The starting design was an antibody Fv against zinc finger CCCH domain-containing protein 48-like from Pentapetalae, possibly a single domain of it. It sat across several strands and their adjoining loops, mainly through its heavy chain.

Target sequence: MSVLCWDNYLLSCSLDQTIKVWASASTGAGEIEVIYTQNEDHGVLALKGMHDMEGKPILLCACNDDTVHLYELPTFVERGKIYSRREVLVLQVAPTHGLFFTGDGAGTLSVWKWSGESKQALL

Starting design: VH: QVQLVQSGAEVKKPGASVKVSCKASGYTSSYVVDHWVRQAPGQGLEWMGYIFFNFGDTEYNQKFKDRVTMTRDTSTSTVYMELSSLRSEDTAVYYCARGFMNEPGLAYWGQGTLVTVSS VL: DVVMTQSPLSLPVTLGQPASISCRSSQSVVDSKGNTQLHWFQQRPGQSPRRLIYKVSNRSSGVPDRFSGSGSGTDFTLKISRVEAEDVGVYYCSQGLNGLATFGGGTKVEIK

In silico complex, binder last:
Amino acid sequence: MSVLCWDNYLLSCSLDQTIKVWASASTGAGEIEVIYTQNEDHGVLALKGMHDMEGKPILLCACNDDTVHLYELPTFVERGKIYSRREVLVLQVAPTHGLFFTGDGAGTLSVWKWSGESKQALL
Amino acid sequence: QVQLVQSGAEVKKPGASVKVSCKASGYTSSYVVDHWVRQAPGQGLEWMGYIFFNFGDTEYNQKFKDRVTMTRDTSTSTVYMELSSLRSEDTAVYYCARGFMNEPGLAYWGQGTLVTVSS
Amino acid sequence: DVVMTQSPLSLPVTLGQPASISCRSSQSVVDSKGNTQLHWFQQRPGQSPRRLIYKVSNRSSGVPDRFSGSGSGTDFTLKISRVEAEDVGVYYCSQGLNGLATFGGGTKVEIK
Repeated sequence: MSVLCWDNYLLSCSLDQTIKVWASASTGAGEIEVIYTQNEDHGVLALKGMHDMEGKPILLCACNDDTVHLYELPTFVERGKIYSRREVLVLQVAPTHGLFFTGDGAGTLSVWKWSGESKQALL
Repeated sequence: QVQLVQSGAEVKKPGASVKVSCKASGYTSSYVVDHWVRQAPGQGLEWMGYIFFNFGDTEYNQKFKDRVTMTRDTSTSTVYMELSSLRSEDTAVYYCARGFMNEPGLAYWGQGTLVTVSS
Repeated sequence: DVVMTQSPLSLPVTLGQPASISCRSSQSVVDSKGNTQLHWFQQRPGQSPRRLIYKVSNRSSGVPDRFSGSGSGTDFTLKISRVEAEDVGVYYCSQGLNGLATFGGGTKVEIK
């Protein structure tokens, strides 16, 4: 299980194939609780947040099937999907709009550029 | 069950603004999207946009983008729609509707708010 | 932009008889998870709309089983097996792809 605290979002991911969104309970208990669960087809290894060129929040979701899903938050609309040779173990986002990096289990570092709904690797 | 209660009818002059409220009550998931849909007399339903209640993110129908603002107050479970630069064509019943990301569609609807724009 | 087209615009029906309403989308309304985001709403005279059917064929809670939805691709149908007096009103299809809502023009069902 991994936790992402980014922007206004508190998210967790798990090998049980879920991404969970957490927030304060509306019942007034003051506790944080799961308010949404996104079901994936594979275990979720890592999460990272970035913004697209229009400033929309994008969630990068590395799965243990050698893919990275790009979801627009808060709707979880899939904006793209990246295929890697090996499991992506490291996700990093550059300060420059639309750039991010993946590090896989073979030691390959890849640079990606977000271009609207494009999911293709650049570089 | 979720209940959406809207503010009362309004009469406005052209060029003014109106702000309609929609208060949610009842037991519900907090991962919800609140939509605004209007209906001019004798006409169909027209989607205006939505606000994501928890996070404040919005999406507007391009037709209204320059004149509509949607906001929410999490402490009172209330969402608001403000429409500026009103015209006579904006005379309509304005509905709020709530959906769930896991249960699509506009599952719950408010009672509607009549906004009349006349000189 | 997705355009939702309904037919007929007006549907006079004899009580106890079936009614059928068509809805066509200008493009696919299937999301990335394979769910078809096509929904049906009923608006009785003087009332707010209510959701009848979501995701093509699922009845909302409290909706009688005389209402059914079907379809695939871009063509969808709402059927009422035996029209009752309380079924008078306007019926709308809508698409909900990507969290949006786009409504058809409506079909007015009335008793002749």

H: and L: mark the heavy and light chains, each numbered sequentially; residues without a prefix are the target's. H:Y31 lay against V21, I35, Y36 and P74 and hydrogen-bonded to the P74 backbone. CDR-H2 covered Y9 and P74, with a salt bridge from H:E59 to K56, while CDR-H3 met Y36 and CDR-L3 reached V77. All structures and binding effects here are computed estimates and would need testing by experiment.

Trial 1 changed Y to W at position H:50 and F to Y at position H:52, in CDR-H2. H:Y50 had grazed T75, and H:F52 had rested on P74. The variant was predicted to bind far worse and was dropped. It could not be placed reliably on the target; one possibility is that the enlarged side chains crowded this loop.

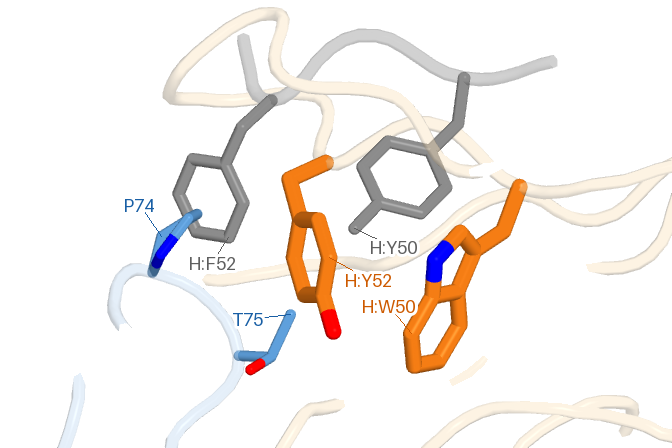
Y to W at H:50 and F to Y at H:52, with old side chains gray, new ones orange and target P74 and T75 blue. Each close-up shows one of several predicted models, with close polar atoms joined by dashes; only those that persist from model to model count as bonds in the text.

Trial 2 combined Y to H at position H:31, F to L at position H:52 and N to H at position L:98. Both aromatics had touched P74, and L:N98 had touched V77. The modelled interface deteriorated sharply, and the starting design stayed. No dependable pose emerged. Proline stacks well on aromatic rings, so replacing both partners may have been costly.

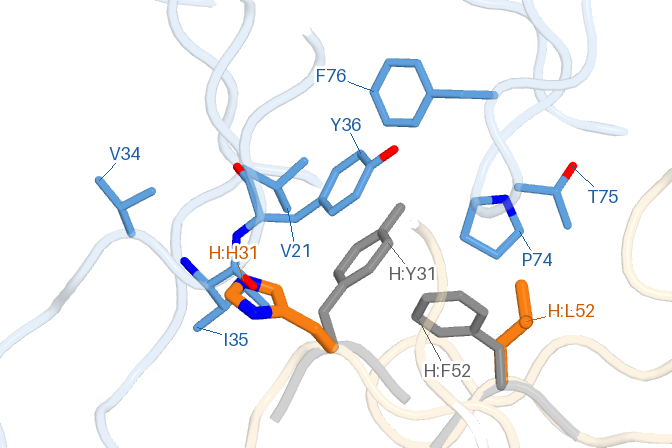
Y to H at H:31 and F to L at H:52, laid onto the earlier pose near I35, Y36 and P74.

Trial 3 made D to Y at position H:57 and N to E at position H:102. H:D57 had hydrogen-bonded to Y9 and touched P74; H:N102 had leaned on Y36. The pair was predicted to strengthen binding and entered the working design. H:Y57 met P74 and hydrogen-bonded to E72, H:E102 stayed on Y36, and H:F52 gained T75. Trading an acid near E72 for a ring with a hydrogen-bond donor plausibly helped, though the edits were not separated.

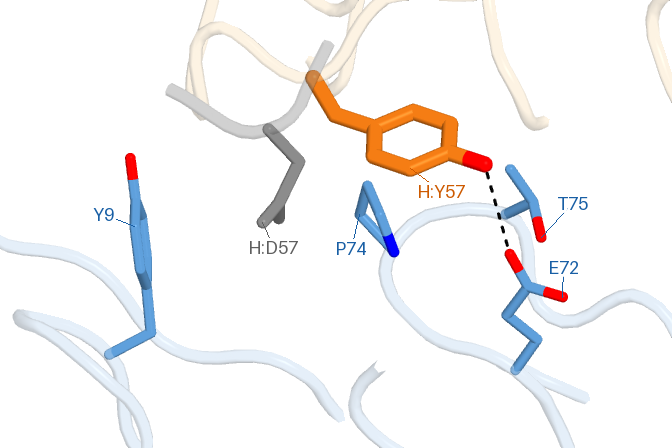
D to Y at H:57, with Y9, E72, P74 and T75.

Trial 4 tried E to F at position H:102, which contacted Y36, and S to Y at position L:32, which only brushed E78. The predicted effect was negative, and neither was kept. H:F102 remained on Y36, while L:Y32 spread over F76, V77 and E78 and bonded to the F76 backbone. However, the pose shifted, and hydrogen bonds from H:S29 to E33 and H:Y57 to E72 disappeared. The new contacts apparently did not repay those losses.

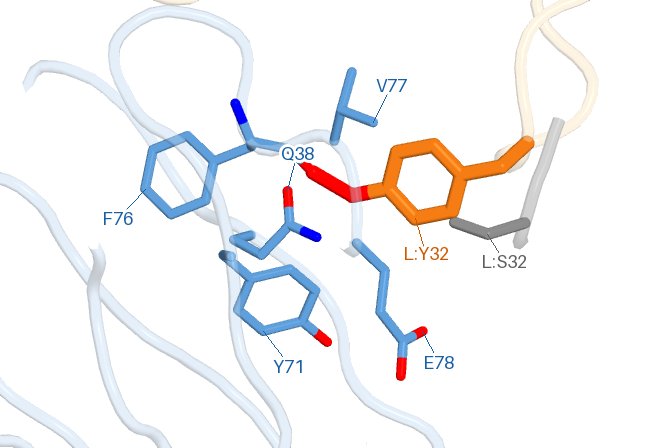
S to Y at L:32, with F76, V77 and E78.

In trial 5, S went to L at position H:29 and G to F at position L:99. The serine had hydrogen-bonded to E33; the glycine had no lasting contact. The modelled interface improved, and both edits were carried forward. H:L29 lay against A25 and E33, L:F99 covered T75, and H:Y31 reached F76. The added nonpolar burial probably outweighed the lost hydrogen bond.

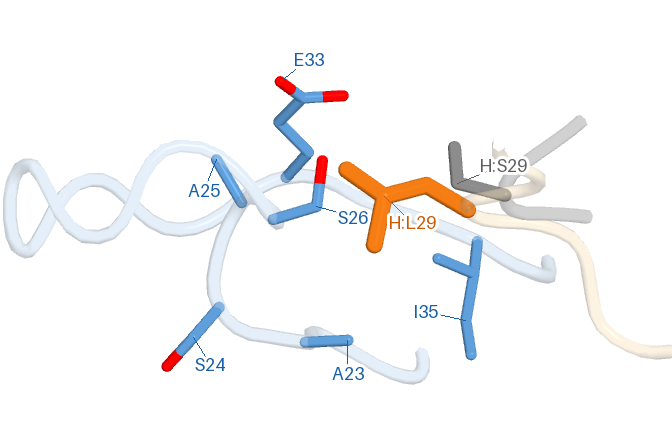
S to L at H:29, with A23, A25, E33 and I35.

Trial 6 changed F to P at position H:53, which was off the target, and F to Y at position H:55, which by then touched W6, Y9 and P74. This variant was predicted to bind better and became the working design. H:Y55 contacted N8, Y9 and P74, and H:P53 made no contact. The H:E59 bridge to K56 returned, but H:N54 lost Y9 and L:K33 lost a bridge to E40. These mixed changes leave the gain unexplained, although proline may have stiffened the loop.

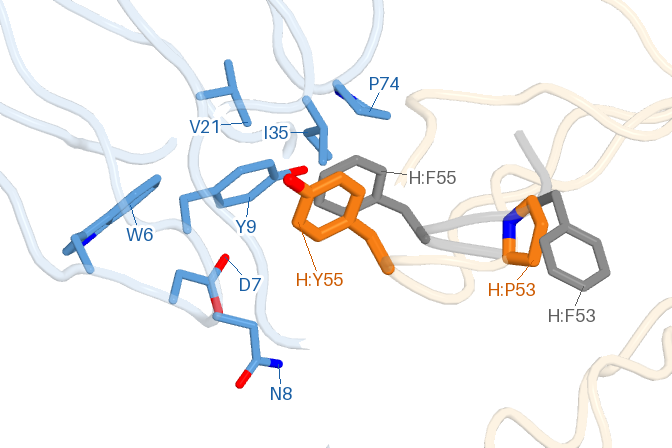
F to P at H:53 and F to Y at H:55, near N8, Y9 and P74.

Trial 7 brought Y to F at position H:27, G to D at position L:96 and N to D at position L:98. H:Y27 had touched A25, L:G96 nothing consistently, and L:N98 V77. Together the edits were expected to help, and all were retained. L:D98 stayed on V77, the other new residues did not engage the target, and H:L29 gained I35. The contacts say little about why; better seating of CDR-H1 is one possibility.

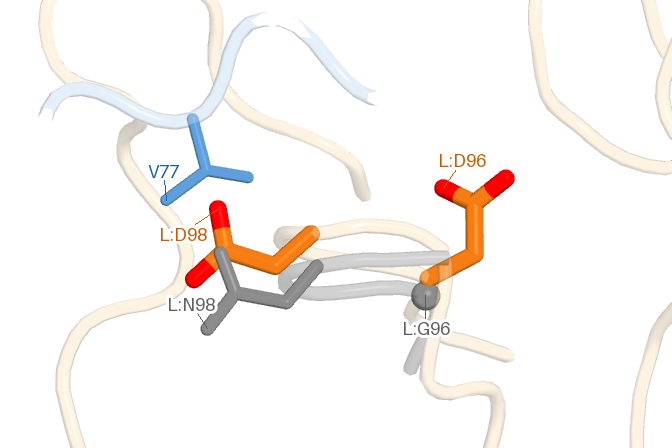
G to D at L:96 and N to D at L:98, with V77.

Trial 8 paired S to D at position H:30, on the fringe of I35, with E to R at position H:102, against Y36. The edits were predicted to weaken binding greatly and were discarded. No trustworthy pose was found. Either a new charge near hydrophobic I35 or a longer, oppositely charged side chain at Y36 could have been responsible.

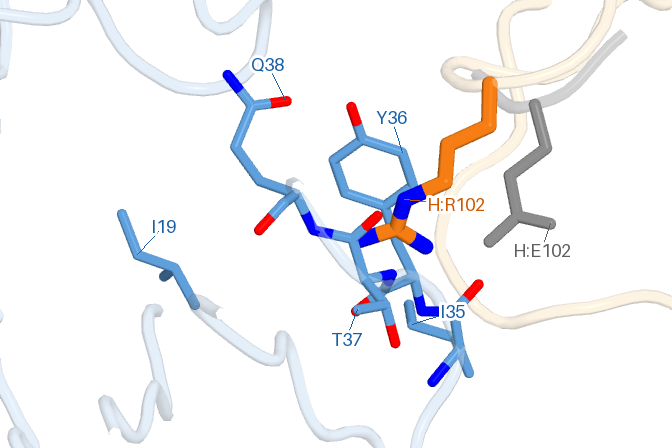
E to R at H:102, laid onto the earlier pose near Y36, T37 and Q38.

Trial 9 made Y to F at position H:31, E to Q at position H:102 and F to M at position L:99. H:Y31 had contacted I35, Y36 and F76 and bonded to the P74 backbone, H:E102 had touched Y36, and L:F99 T75. The predicted effect was strongly negative, so the working design stood. H:Q102 and L:M99 kept their contacts, the former adding a bond to the T37 backbone, but H:F31 lost both P74 and F76. Its missing hydroxyl was the likeliest cause.

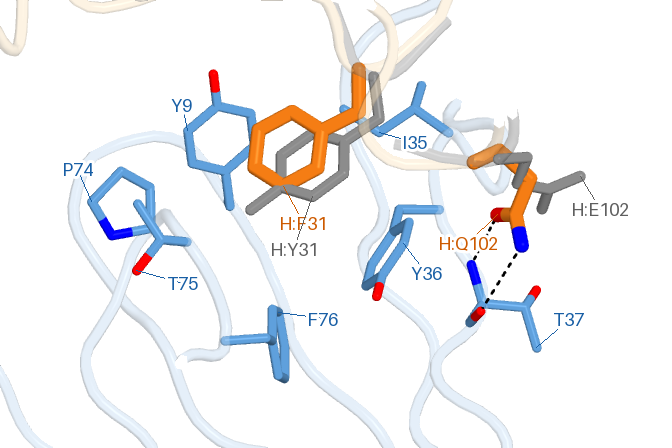
Y to F at H:31 and E to Q at H:102, with Y36, T37, P74 and F76.

Trial 10 changed L to I at position H:29 and Y to V at position H:57. The leucine had lain along A23, S24, A25, E33 and I35, and the tyrosine on P74. Predicted binding was about the same, and the edits were not adopted. H:I29 kept that patch except E33, and H:V57 still met P74, suggesting that nonpolar contact mattered more than exact shape at these positions.

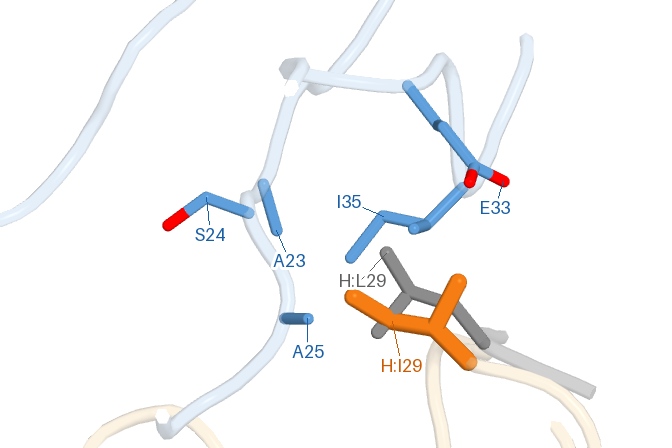
L to I at H:29, with A23, S24, A25, E33 and I35.

Trial 11 edited CDR-H3, with M to V at position H:101 and E to N at position H:102. Both had touched Y36, and the methionine also T75. The pair was expected to hurt and was set aside. Both replacements stayed on Y36, but H:V101 no longer met T75. The shorter side chains probably filled this surface less well.

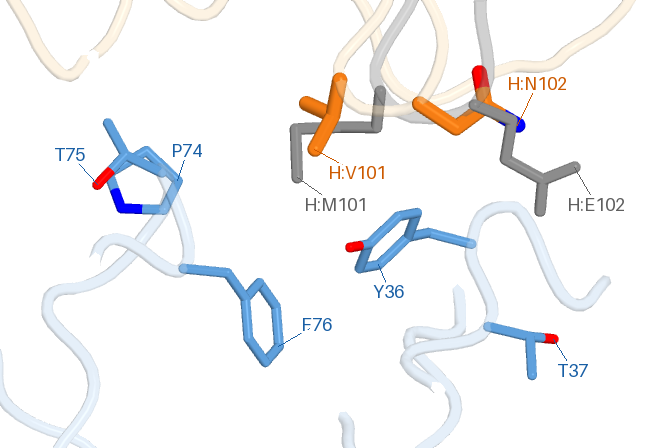
M to V at H:101 and E to N at H:102, with Y36 and T75.

Trial 12 tried S to K at position H:30 and S to G at position L:32, which had been in glancing contact with I35 and E78, respectively. The modelled interface was essentially unchanged, as the working design remained. H:K30 still skimmed I35, L:G32 lost contact, and L:K33 bonded to Q38. Both positions seemed peripheral.

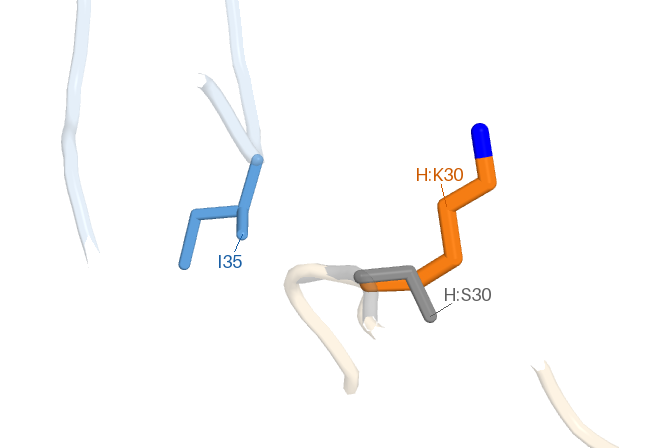
S to K at H:30, with I35.

Trial 13 made L to K at position H:106, which had no steady contact, and D to E at position L:98, which lay on V77. Binding was predicted to strengthen, and both edits were kept. L:E98 held V77 and added a salt bridge to R79, presumably because the extra methylene extended its reach. H:Y57 gained P57 and L:K33 bonded to Y71. H:K106 stayed off the target, though an indirect contribution cannot be excluded.

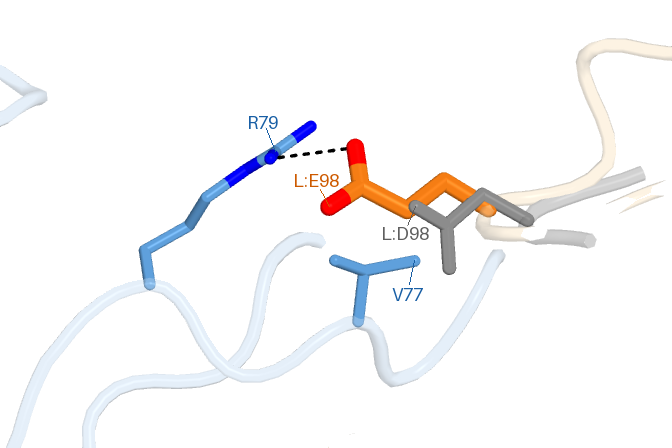
D to E at L:98, with V77 and R79.

Trial 14 changed F to W at position H:52, which rested on P74 and T75, and E to D at position L:98, which touched V77 and bridged to R79. The variant was predicted to bind much worse and was rejected. L:D98 lost the bridge. H:W52 contacted L73 and P74 and bonded to Y9, but H:Y55 lost Y9 and P74, and H:Y57 lost P74. The larger ring appeared to displace its neighbors, compounding the loss at R79.

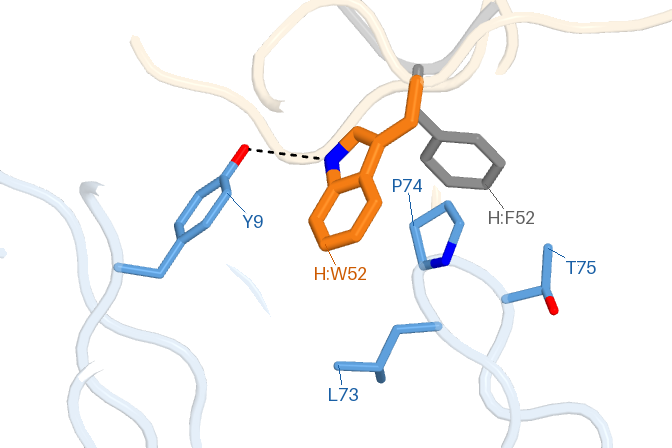
F to W at H:52, with Y9, L73, P74 and T75.

The best design was that of trial 13, carrying the edits from trials 3, 5, 6, 7 and 13, with L:98 ending as glutamate. It was predicted to bind far better than the start, with a confidently modelled interface.

Final design: VH: QVQLVQSGAEVKKPGASVKVSCKASGFTLSYVVDHWVRQAPGQGLEWMGYIFPNYGYTEYNQKFKDRVTMTRDTSTSTVYMELSSLRSEDTAVYYCARGFMEEPGKAYWGQGTLVTVSS VL: DVVMTQSPLSLPVTLGQPASISCRSSQSVVDSKGNTQLHWFQQRPGQSPRRLIYKVSNRSSGVPDRFSGSGSGTDFTLKISRVEAEDVGVYYCSQDLEFLATFGGGTKVEIK

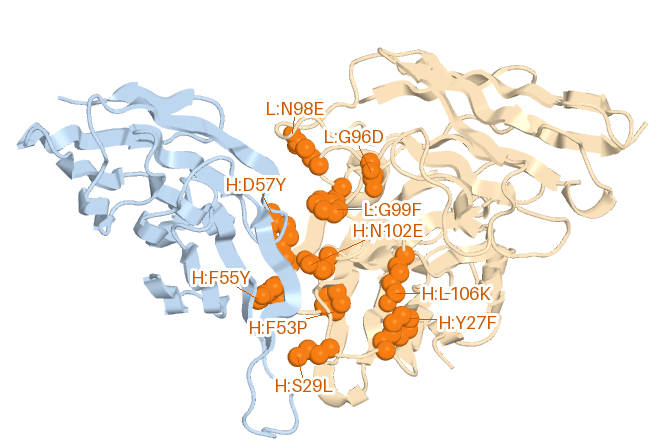
The final complex, with the target pale blue, the binder pale orange and side chains that differ from the start as orange spheres.

Overall, the predictions favored surrounding P74 with tyrosine at H:31, whose hydroxyl can bond to the backbone, phenylalanine at H:52, tyrosine at H:55, and tyrosine or valine at H:57. They also favored an aliphatic residue at H:29 along A23 to A25 and I35, phenylalanine at L:99 over T75, and methionine at H:101 with glutamate at H:102 against Y36. Around this core, L:E98 paired with R79, H:E59 with K56 and L:K33 with E40. The predictions argued against replacing H:Y31, H:F52 or H:E102, shortening H:101 or L:98, and adding bulk at H:50 or L:32. Since every trial combined edits, these single-position preferences remain inferences.